# Mutations in a minibinder against a Paracoccus DUF192 protein

The binder covered a patch of strands and loops, edged by a short stretch of helix, on a DUF192 domain-containing protein from Paracoccus. The 75-residue minibinder met this surface with an extended N-terminal segment and three helices. All structures and outcomes described here were computed, not measured.

Target sequence: MPLRSVVAGAMLPLALSAGAAAAQDNCAPGHAILTTPTGAQSVFTVEIAADPAARAQGLMGRRQLLRSHGMLFVYETPQPAGFWMKNTLIPLDMLFFDQRGVLRHVHPQAQPHDLTIVPGAAPGDPDPDRLLVLELAGGEAARRGLVPGTTLRHPSVPRATAAAPCD

Starting binder sequence: QGQGRTLKEMYRQMLEEIEEDPEGFIEVFSEHPERLRREIEAIREFAEEEFPGDPAVKRLLELLEEILREVERRQ

The predicted pose of the binder on its target:
């Protein structure tokens, strides 16, 4: 019987995500890099809403938002933020960051057409001011473990105050 | 209009839109009256602390309470 070469397909356990994230860890406006308090990283491709008209429009009328995509709202100065789901067709998670790019409040699963106003801070928060808000597809904050204390790395976070500065 | 503004601007925007179309708000909240009850409580707890004595916040609460009475009547 002829011996045939057996190609052993060894499944190498590769820790790819951390290396790949580091290789793509440039501070580009199109990417928001989130690092949880435990060190887990998530990268989102983002649209930027940095002027009053763009922030007012937001994700209104969108029929889909990919799980790796979001919209980053940027205010001119830290101040209390307010959001609603008027004319918004898909469920969203709202993530509210202070001027350091630190996640301070998460509003998960905001529902389409909900006309209630979502404040960017919980009642009694001694520091309710927010500089940035990230909207993600509903459920992504939970799926990725995005909790208060998560840091945002993005060019829109002022270098002087950034917890995770661009270099 | 818009999805995101300052919190104060959002309360003023909601007030203006209710004054222009109160029936639209009644219809939306009739589907989910619990959301309206939570909004009123949230404004009392949070917005009155952040914007004390703001006449727009006071007026908005009055209108939301009127809307809530109508929503509950329709239940």
């Amino acid at each position: 019987m002829p011996l045939r070469s057996v190609v052993a397909g060894a499944m190498l356990p590769l820790a790819l995500s951390a290396g790949a994230a580091a290789a793509q860890d440039n501070c580009a406006p199109g990417h928001a890099i989130l690092t949880t308090p435990t060190g887990a990283q998530s990268v989102f491709t983002v649209e930027i809403a940095a002027d009053p008209a763009a922030r007012a429009q937001g994700l209104m009328g969108r029929r889909q938002l990919l799980r790796s995509h979001g919209m980053l709202f940027v205010y001119e100065t830290p101040q209390p933020a307010g959001f609603w789901m008027k004319n918004t067709l898909i469920p969203l998670d709202m993530l509210f960051f202070d001027q350091r790019g630190v996640l301070r409040h998460v509003h998960p699963q905001a529902q389409p057409h909900d006309l209630t106003i979502v404040p960017g801070a919980a009642p009694g928060d001694p520091d309710p001011d927010r500089l940035l808000v990230l909207e993600l597809a509903g459920g992504e904050a939970a799926r990725r473990g995005l909790v208060p204390g998560t840091t945002l790395r993005h060019p829109s976070v002022p270098r002087a105050t950034a917890a995770a500065p661009c270099d | 209009q818009g999805q995101g503004r300052t919190l104060k601007e959002m309360y003023r925007q909601m007030l203006e839109e209710i004054e222009e179309d109160p029936e639209g708000f009644i219809e939306v909240f009739s589907e989910h009256p619990e959301r309206l009850r939570r909004e009123i409580e949230a404004i009392r707890e949070f917005a009155e602390e952040e914007f004390p004595g703001d006449p727009a916040v006071k007026r908005l609460l009055e209108l939301l309470e009127e809307i809530l009475r109508e929503v509950e009547r329709r239940q």

Mutations always refer to the binder. Each variant was made from and compared with the reference, the best design up to that point.

## Q3I + M10E

In the N-terminal loop, Q3 hydrogen-bonded to target A56, L59, W84 and E135. M10, in helix 1, packed on target G82, W84 and I117. The variant was predicted to bind far worse, and no reliable pose emerged. Removing a polar side chain's bonds and placing a charge against nonpolar residues could each have contributed.

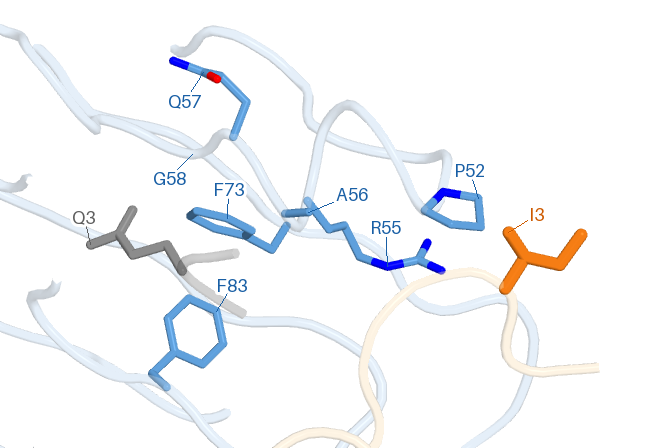
Q3I, laid onto the reference pose near target R55, A56, G58 and F83, with the old side chain gray, the new one orange and target residues blue. Throughout, dashed lines are the polar contacts of just the one model drawn; the discussion ignores those that don't recur across predictions.

## L7K

L7, in helix 1, packed on target P80, A81, G82 and P119 and made a backbone hydrogen bond to P80. Lysine was predicted to impair binding severely. It kept no stable contact, and binder T6 and F46 also lost packing. This nonpolar site probably offered nothing to compensate a charge.

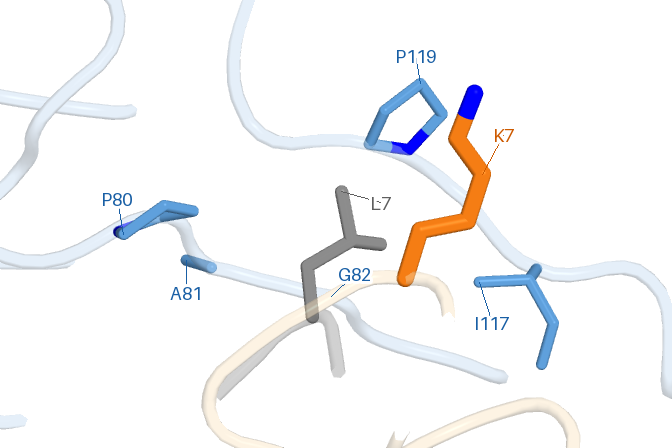
L7K beside target P80, A81, G82, I117 and P119.

## R35G

R35, in helix 3, packed against target D114 and formed a salt bridge with it. The glycine variant underperformed in silico. G35 only grazed target T116, although binder E50 gained contact with target P128. The lost charge pair was a likely cause, and glycine may also have loosened the helix.

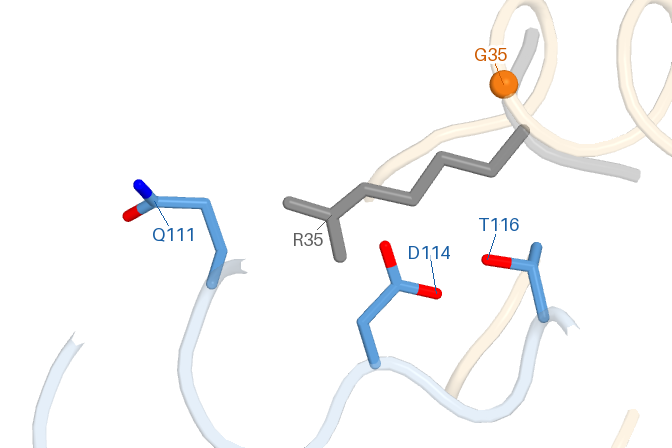
R35G near target Q111, D114 and T116.

## G2A + G4S

G2, in the loop, and G4, in the short strand, hydrogen-bonded through their backbones to target W84 and R55, respectively. Together the mutations were predicted to impair binding. A2 lost its bond, whereas S4 kept its own, packed on target R55, F73 and F83, and bonded to Y75. The segment may have needed glycine's flexibility at one or both positions.

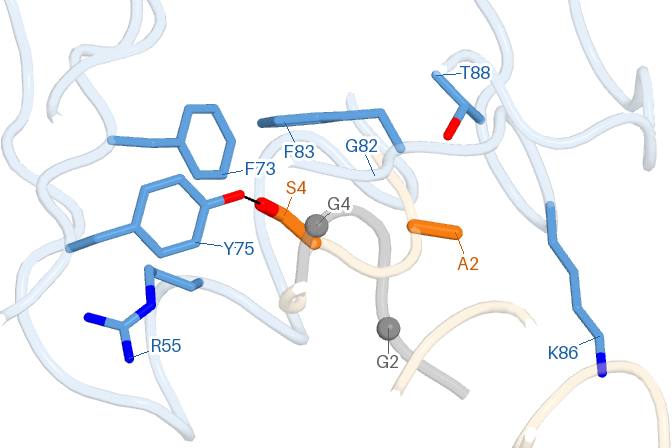
G2A + G4S near target R55, F73, Y75 and F83.

## Q1N + E39I

The terminal Q1 only brushed target M60, W84 and K86. E39, in helix 3, packed on target T116 and hydrogen-bonded to the I117 backbone. This variant underperformed by a wide margin in silico and had no dependable pose. Isoleucine's side chain could not make that bond, a plausible cause, though the mutations were not separated.

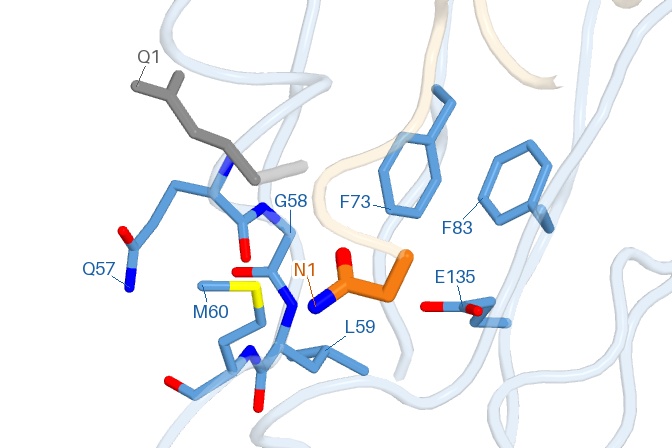
Q1N, laid onto the reference pose near target Q57, G58, L59 and M60.

## E39R

Here E39, with its contacts to target T116 and the I117 backbone, was changed alone. Arginine was predicted to bind far worse. It still packed on T116 but bonded to target H107 in place of I117, and binder R35 lost its packing on target D114. The longer, positive side chain probably missed the backbone site and disturbed its neighbor.

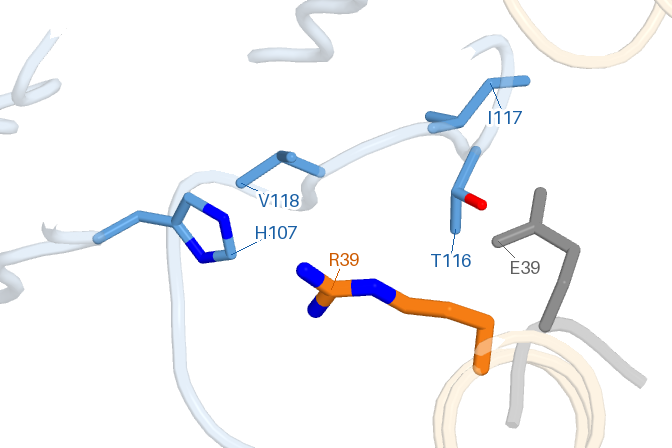
R39 from the E39R mutation, near target H107, T116 and I117.

## Q3H + L7I

Q3 bonded to target A56, L59, W84 and E135, while L7 lay against target P80, A81, G82 and P119. The pair was predicted to bind worse. H3 packed on target R55, F73 and F83 without glutamine's hydrogen bonds. I7 kept the backbone bond to P80 but traded packing on P80 and A81 for target I117. Either the lost bonds or isoleucine's different branching could have been responsible.

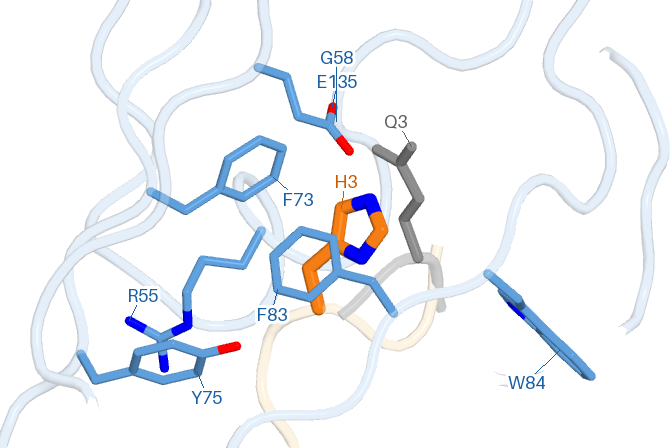
Q3H near target R55, F73, F83 and W84, with the old binder laid onto the new pose.

## V28F

V28, in helix 2, touched only target L115. Phenylalanine outperformed it in silico, and V28F was carried into the reference. The ring packed on both target D114 and L115, probably covering more of that loop than valine could. Nearby, binder F29 left L115, and R35 exchanged its packing on D114 for a hydrogen bond to target T116.

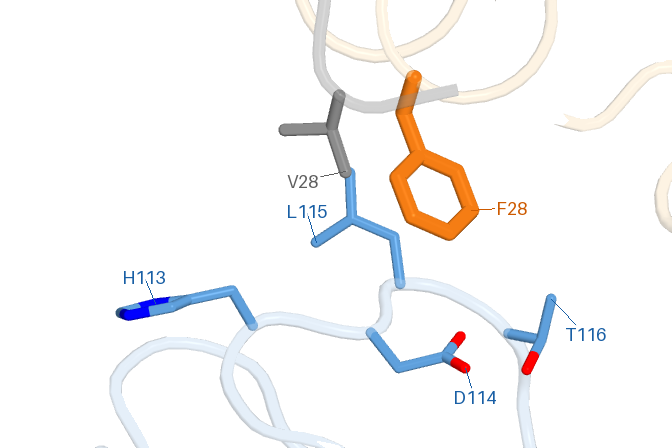
V28F beside target H113, D114, L115 and T116.

## G2Y + E17W

G2 made a backbone hydrogen bond to target W84, and E17, in helix 1, packed on target W84 and K86. The two aromatic substitutions were predicted to impair binding greatly. Y2 packed on target A56 but lost the bond. W17 retained both packing partners but could not complement the charge of K86. Either change might have outweighed the added nonpolar surface.

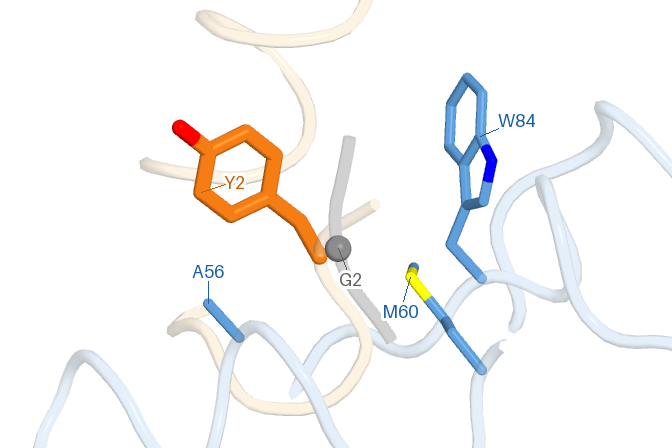
G2Y near target A56, M60 and W84.

## L7W

L7 occupied the site formed by target P80, A81, G82 and P119. With tryptophan, the design was predicted to bind far worse. W7 packed on target P80, I117 and P119, but the pose shifted, breaking the backbone bonds from binder positions 4, 5 and 7 to target R55, Y75 and P80. The ring was probably too large for the site.

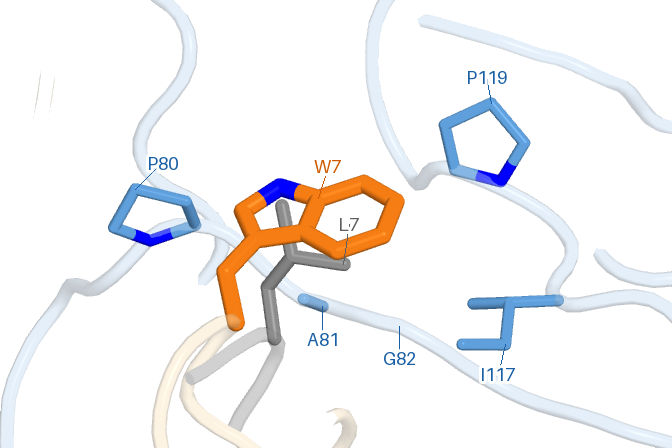
L7W beside target P80, A81, G82, I117 and P119.

## M10A

M10 rested on target G82, W84 and I117. Alanine was predicted to leave binding essentially unchanged, and the reference was retained. A10 still touched G82 and I117, while both it and binder F25 lost contact with W84. Methionine's extra length apparently contributed little.

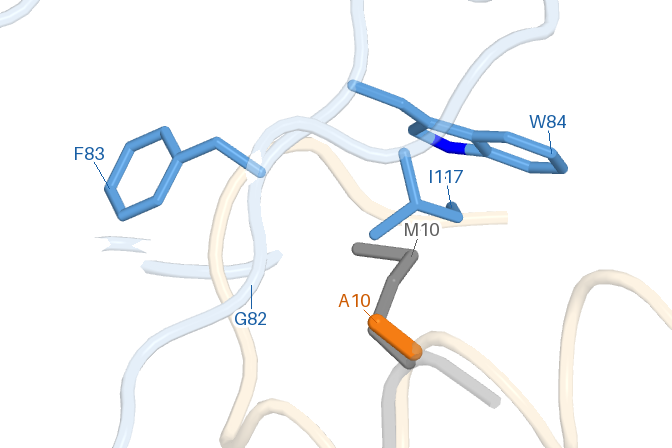
M10A near target G82, F83, W84 and I117.

## Q3H + E39H

Q3 packed on target G58 and L59 and bonded to A56, L59, W84 and E135. E39 contacted target T116 and the I117 backbone. The double histidine variant was predicted to bind better and became the reference. H3 kept the backbone bond to W84 and packed on target M60. H39 preserved the I117 bond and added packing there, although binder R35 lost its bond to T116. Histidine's ability to pack and hydrogen-bond at once may have helped. Q3H had also appeared in an unfavorable pair, so its own effect remained unresolved.

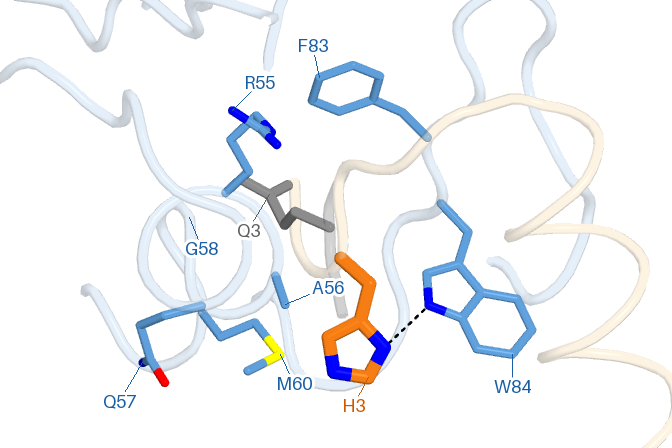
Q3H near target A56, G58, M60, F83 and W84.

## F25S

F25, in helix 2, packed on target W84 and L115. The serine variant underperformed markedly in silico. S25 made no lasting contact, and binder E17 lost its packing on target K86. A small polar residue probably could not span the two hydrophobic side chains.

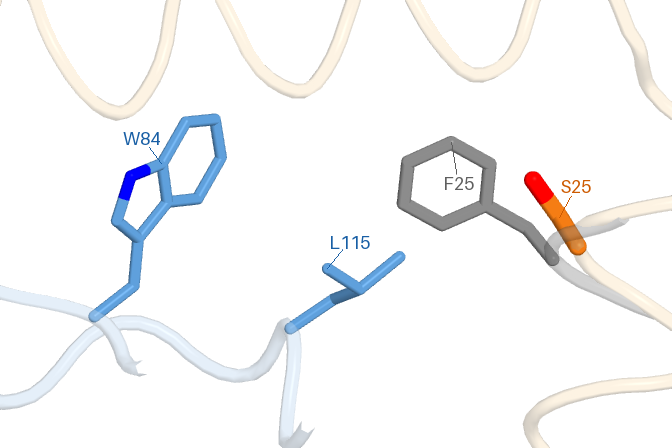
F25S beside target W84 and L115.

## R35Y

In this reference, R35 contacted the target through its salt bridge with D114. Tyrosine was predicted to impair binding. It packed on D114 without pairing with its charge, and binder F46 lost contact with target A122. As with glycine, the missing positive charge was a likely explanation.

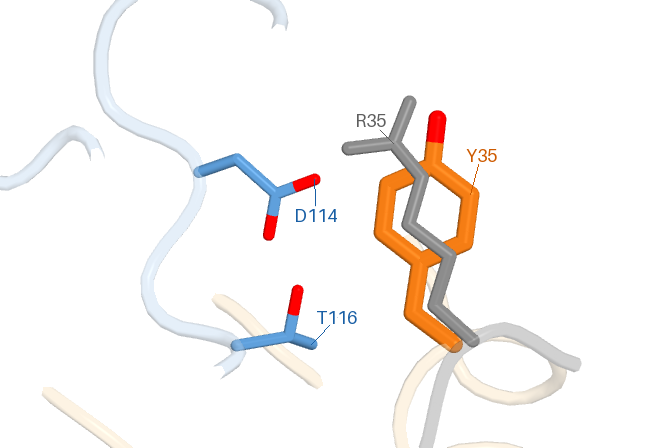
R35Y near target D114 and T116.

## F29L + R35M

F29, in helix 2, packed on target T116, and R35 paired with target D114. This combination was predicted to bind much worse. L29 scarcely reached T116, while M35 packed on D114 and T116 without a salt bridge. Binder F46 lost target A122, and F51 gained target P80. Reduced packing at position 29 may have compounded the loss of charge.

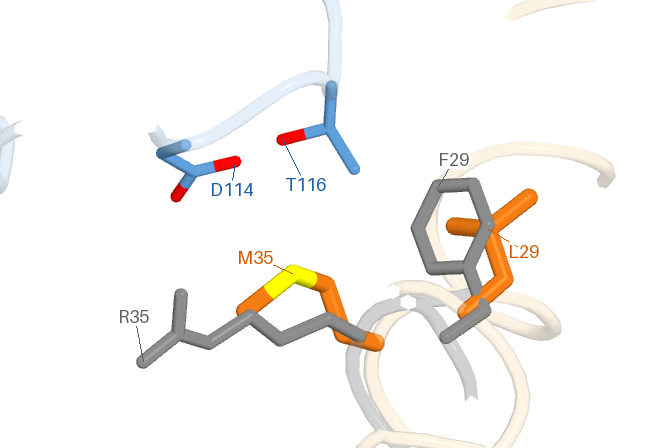
F29L + R35M near target D114 and T116.

## R35K + E49Q

R35 formed the salt bridge with target D114, whereas E49, further along helix 3, had no persistent target contact. The mutations were predicted to improve binding, and both entered the reference. K35 kept the salt bridge and packed on target T116. Q49 hydrogen-bonded to the backbone of target D125 and removed a negative charge near that acidic loop. Either could have produced the gain.

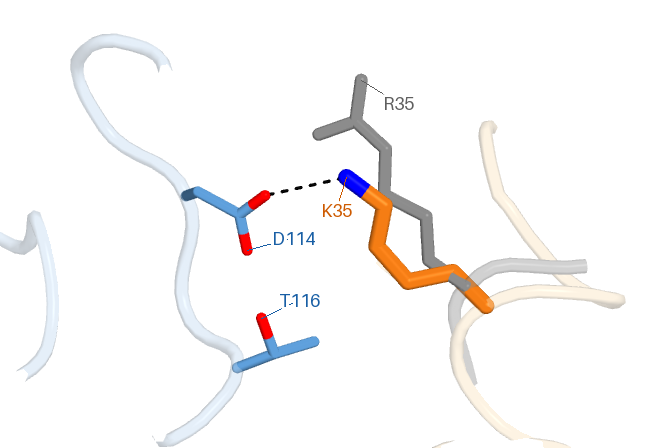
R35K beside target D114 and T116.

## K35E + F46Y

K35 contacted target D114 and T116, and F46, in helix 3, packed on target P119 and A121. The variant underperformed in silico. E35 still touched T116 but put a like charge next to D114, while Y46 kept both contacts and added target P123. Repulsion was the likelier cause, consistent with the other position 35 variants, though F46Y was not tested alone.

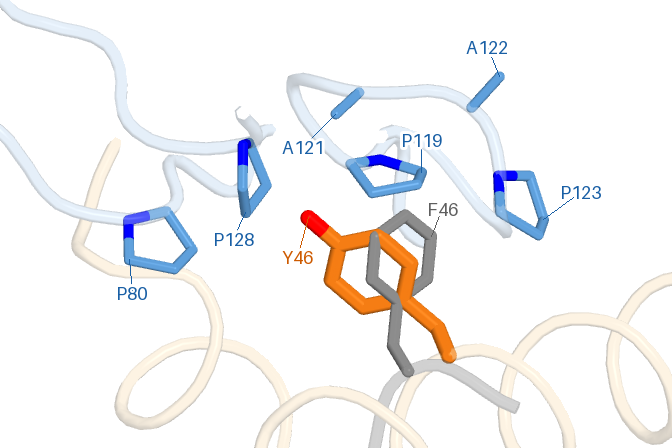
F46Y near target P119, A121, A122 and P123.

## Q1K + H3F

In this reference, Q1 made a backbone hydrogen bond to target W84. H3 packed on target G58, M60, F73 and F83 and bonded to A56, W84, T88 and E135. The variant was predicted to bind worse. K1 and F3 only skimmed target P52 and R55, respectively, and binder G2 and G4 lost their backbone bonds to target W84 and R55. Phenylalanine lacks histidine's ring nitrogens, which may have released the segment, although Q1K could have contributed.

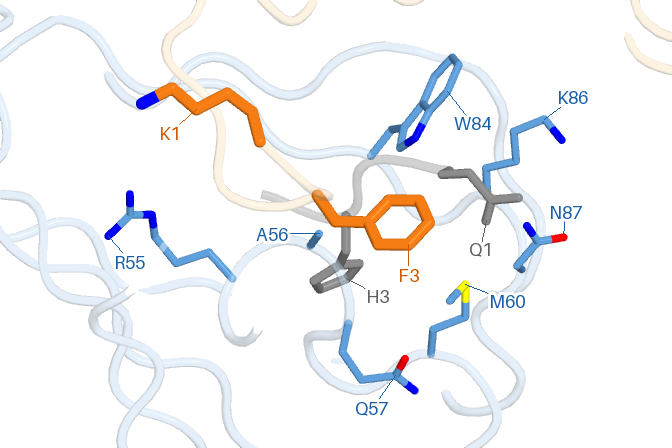
Q1K + H3F near target R55, A56, M60 and W84.

## The resulting design

The best design carried Q3H, V28F, R35K, E39H and E49Q. It was predicted to bind far better than the starting design, with a confidently modelled interface.

Final binder sequence: QGHGRTLKEMYRQMLEEIEEDPEGFIEFFSEHPEKLRRHIEAIREFAEQEFPGDPAVKRLLELLEEILREVERRQ

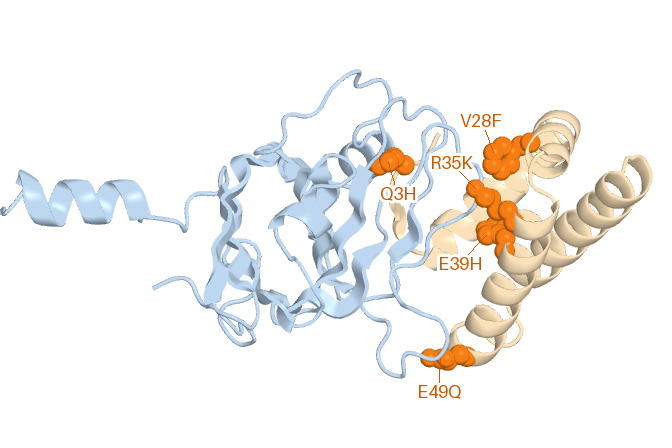
The whole final complex, with the target pale blue, the binder pale orange and side chains that differ from the start shown as orange spheres.

## What the predictions favored

The predictions favored an N-terminal segment held by backbone hydrogen bonds to target R55, A56, Y75, G82 and W84. The best design kept glycine at binder positions 2 and 4 and a hydrogen-bonding side chain at 3, although these positions were only changed in pairs.

Nonpolar contacts needed the right size. Leucine suited position 7, against target P80 to G82 and P119, where charge and bulk were both strongly disfavored. Phenylalanine was preferred at 25 and 28, around target L115, with F25 also reaching W84. Position 10 tolerated alanine.

Along helix 3, the predictions favored a positive charge at 35 opposite target D114, and a side chain at 39 that could bond to the I117 backbone, such as histidine or glutamate. Glutamine at 49 accompanied a predicted gain but was not isolated. The main changes to avoid were a neutral or acidic residue at 35, arginine at 39, a small polar residue at 25, and substitutions that broke the N-terminal backbone bonds.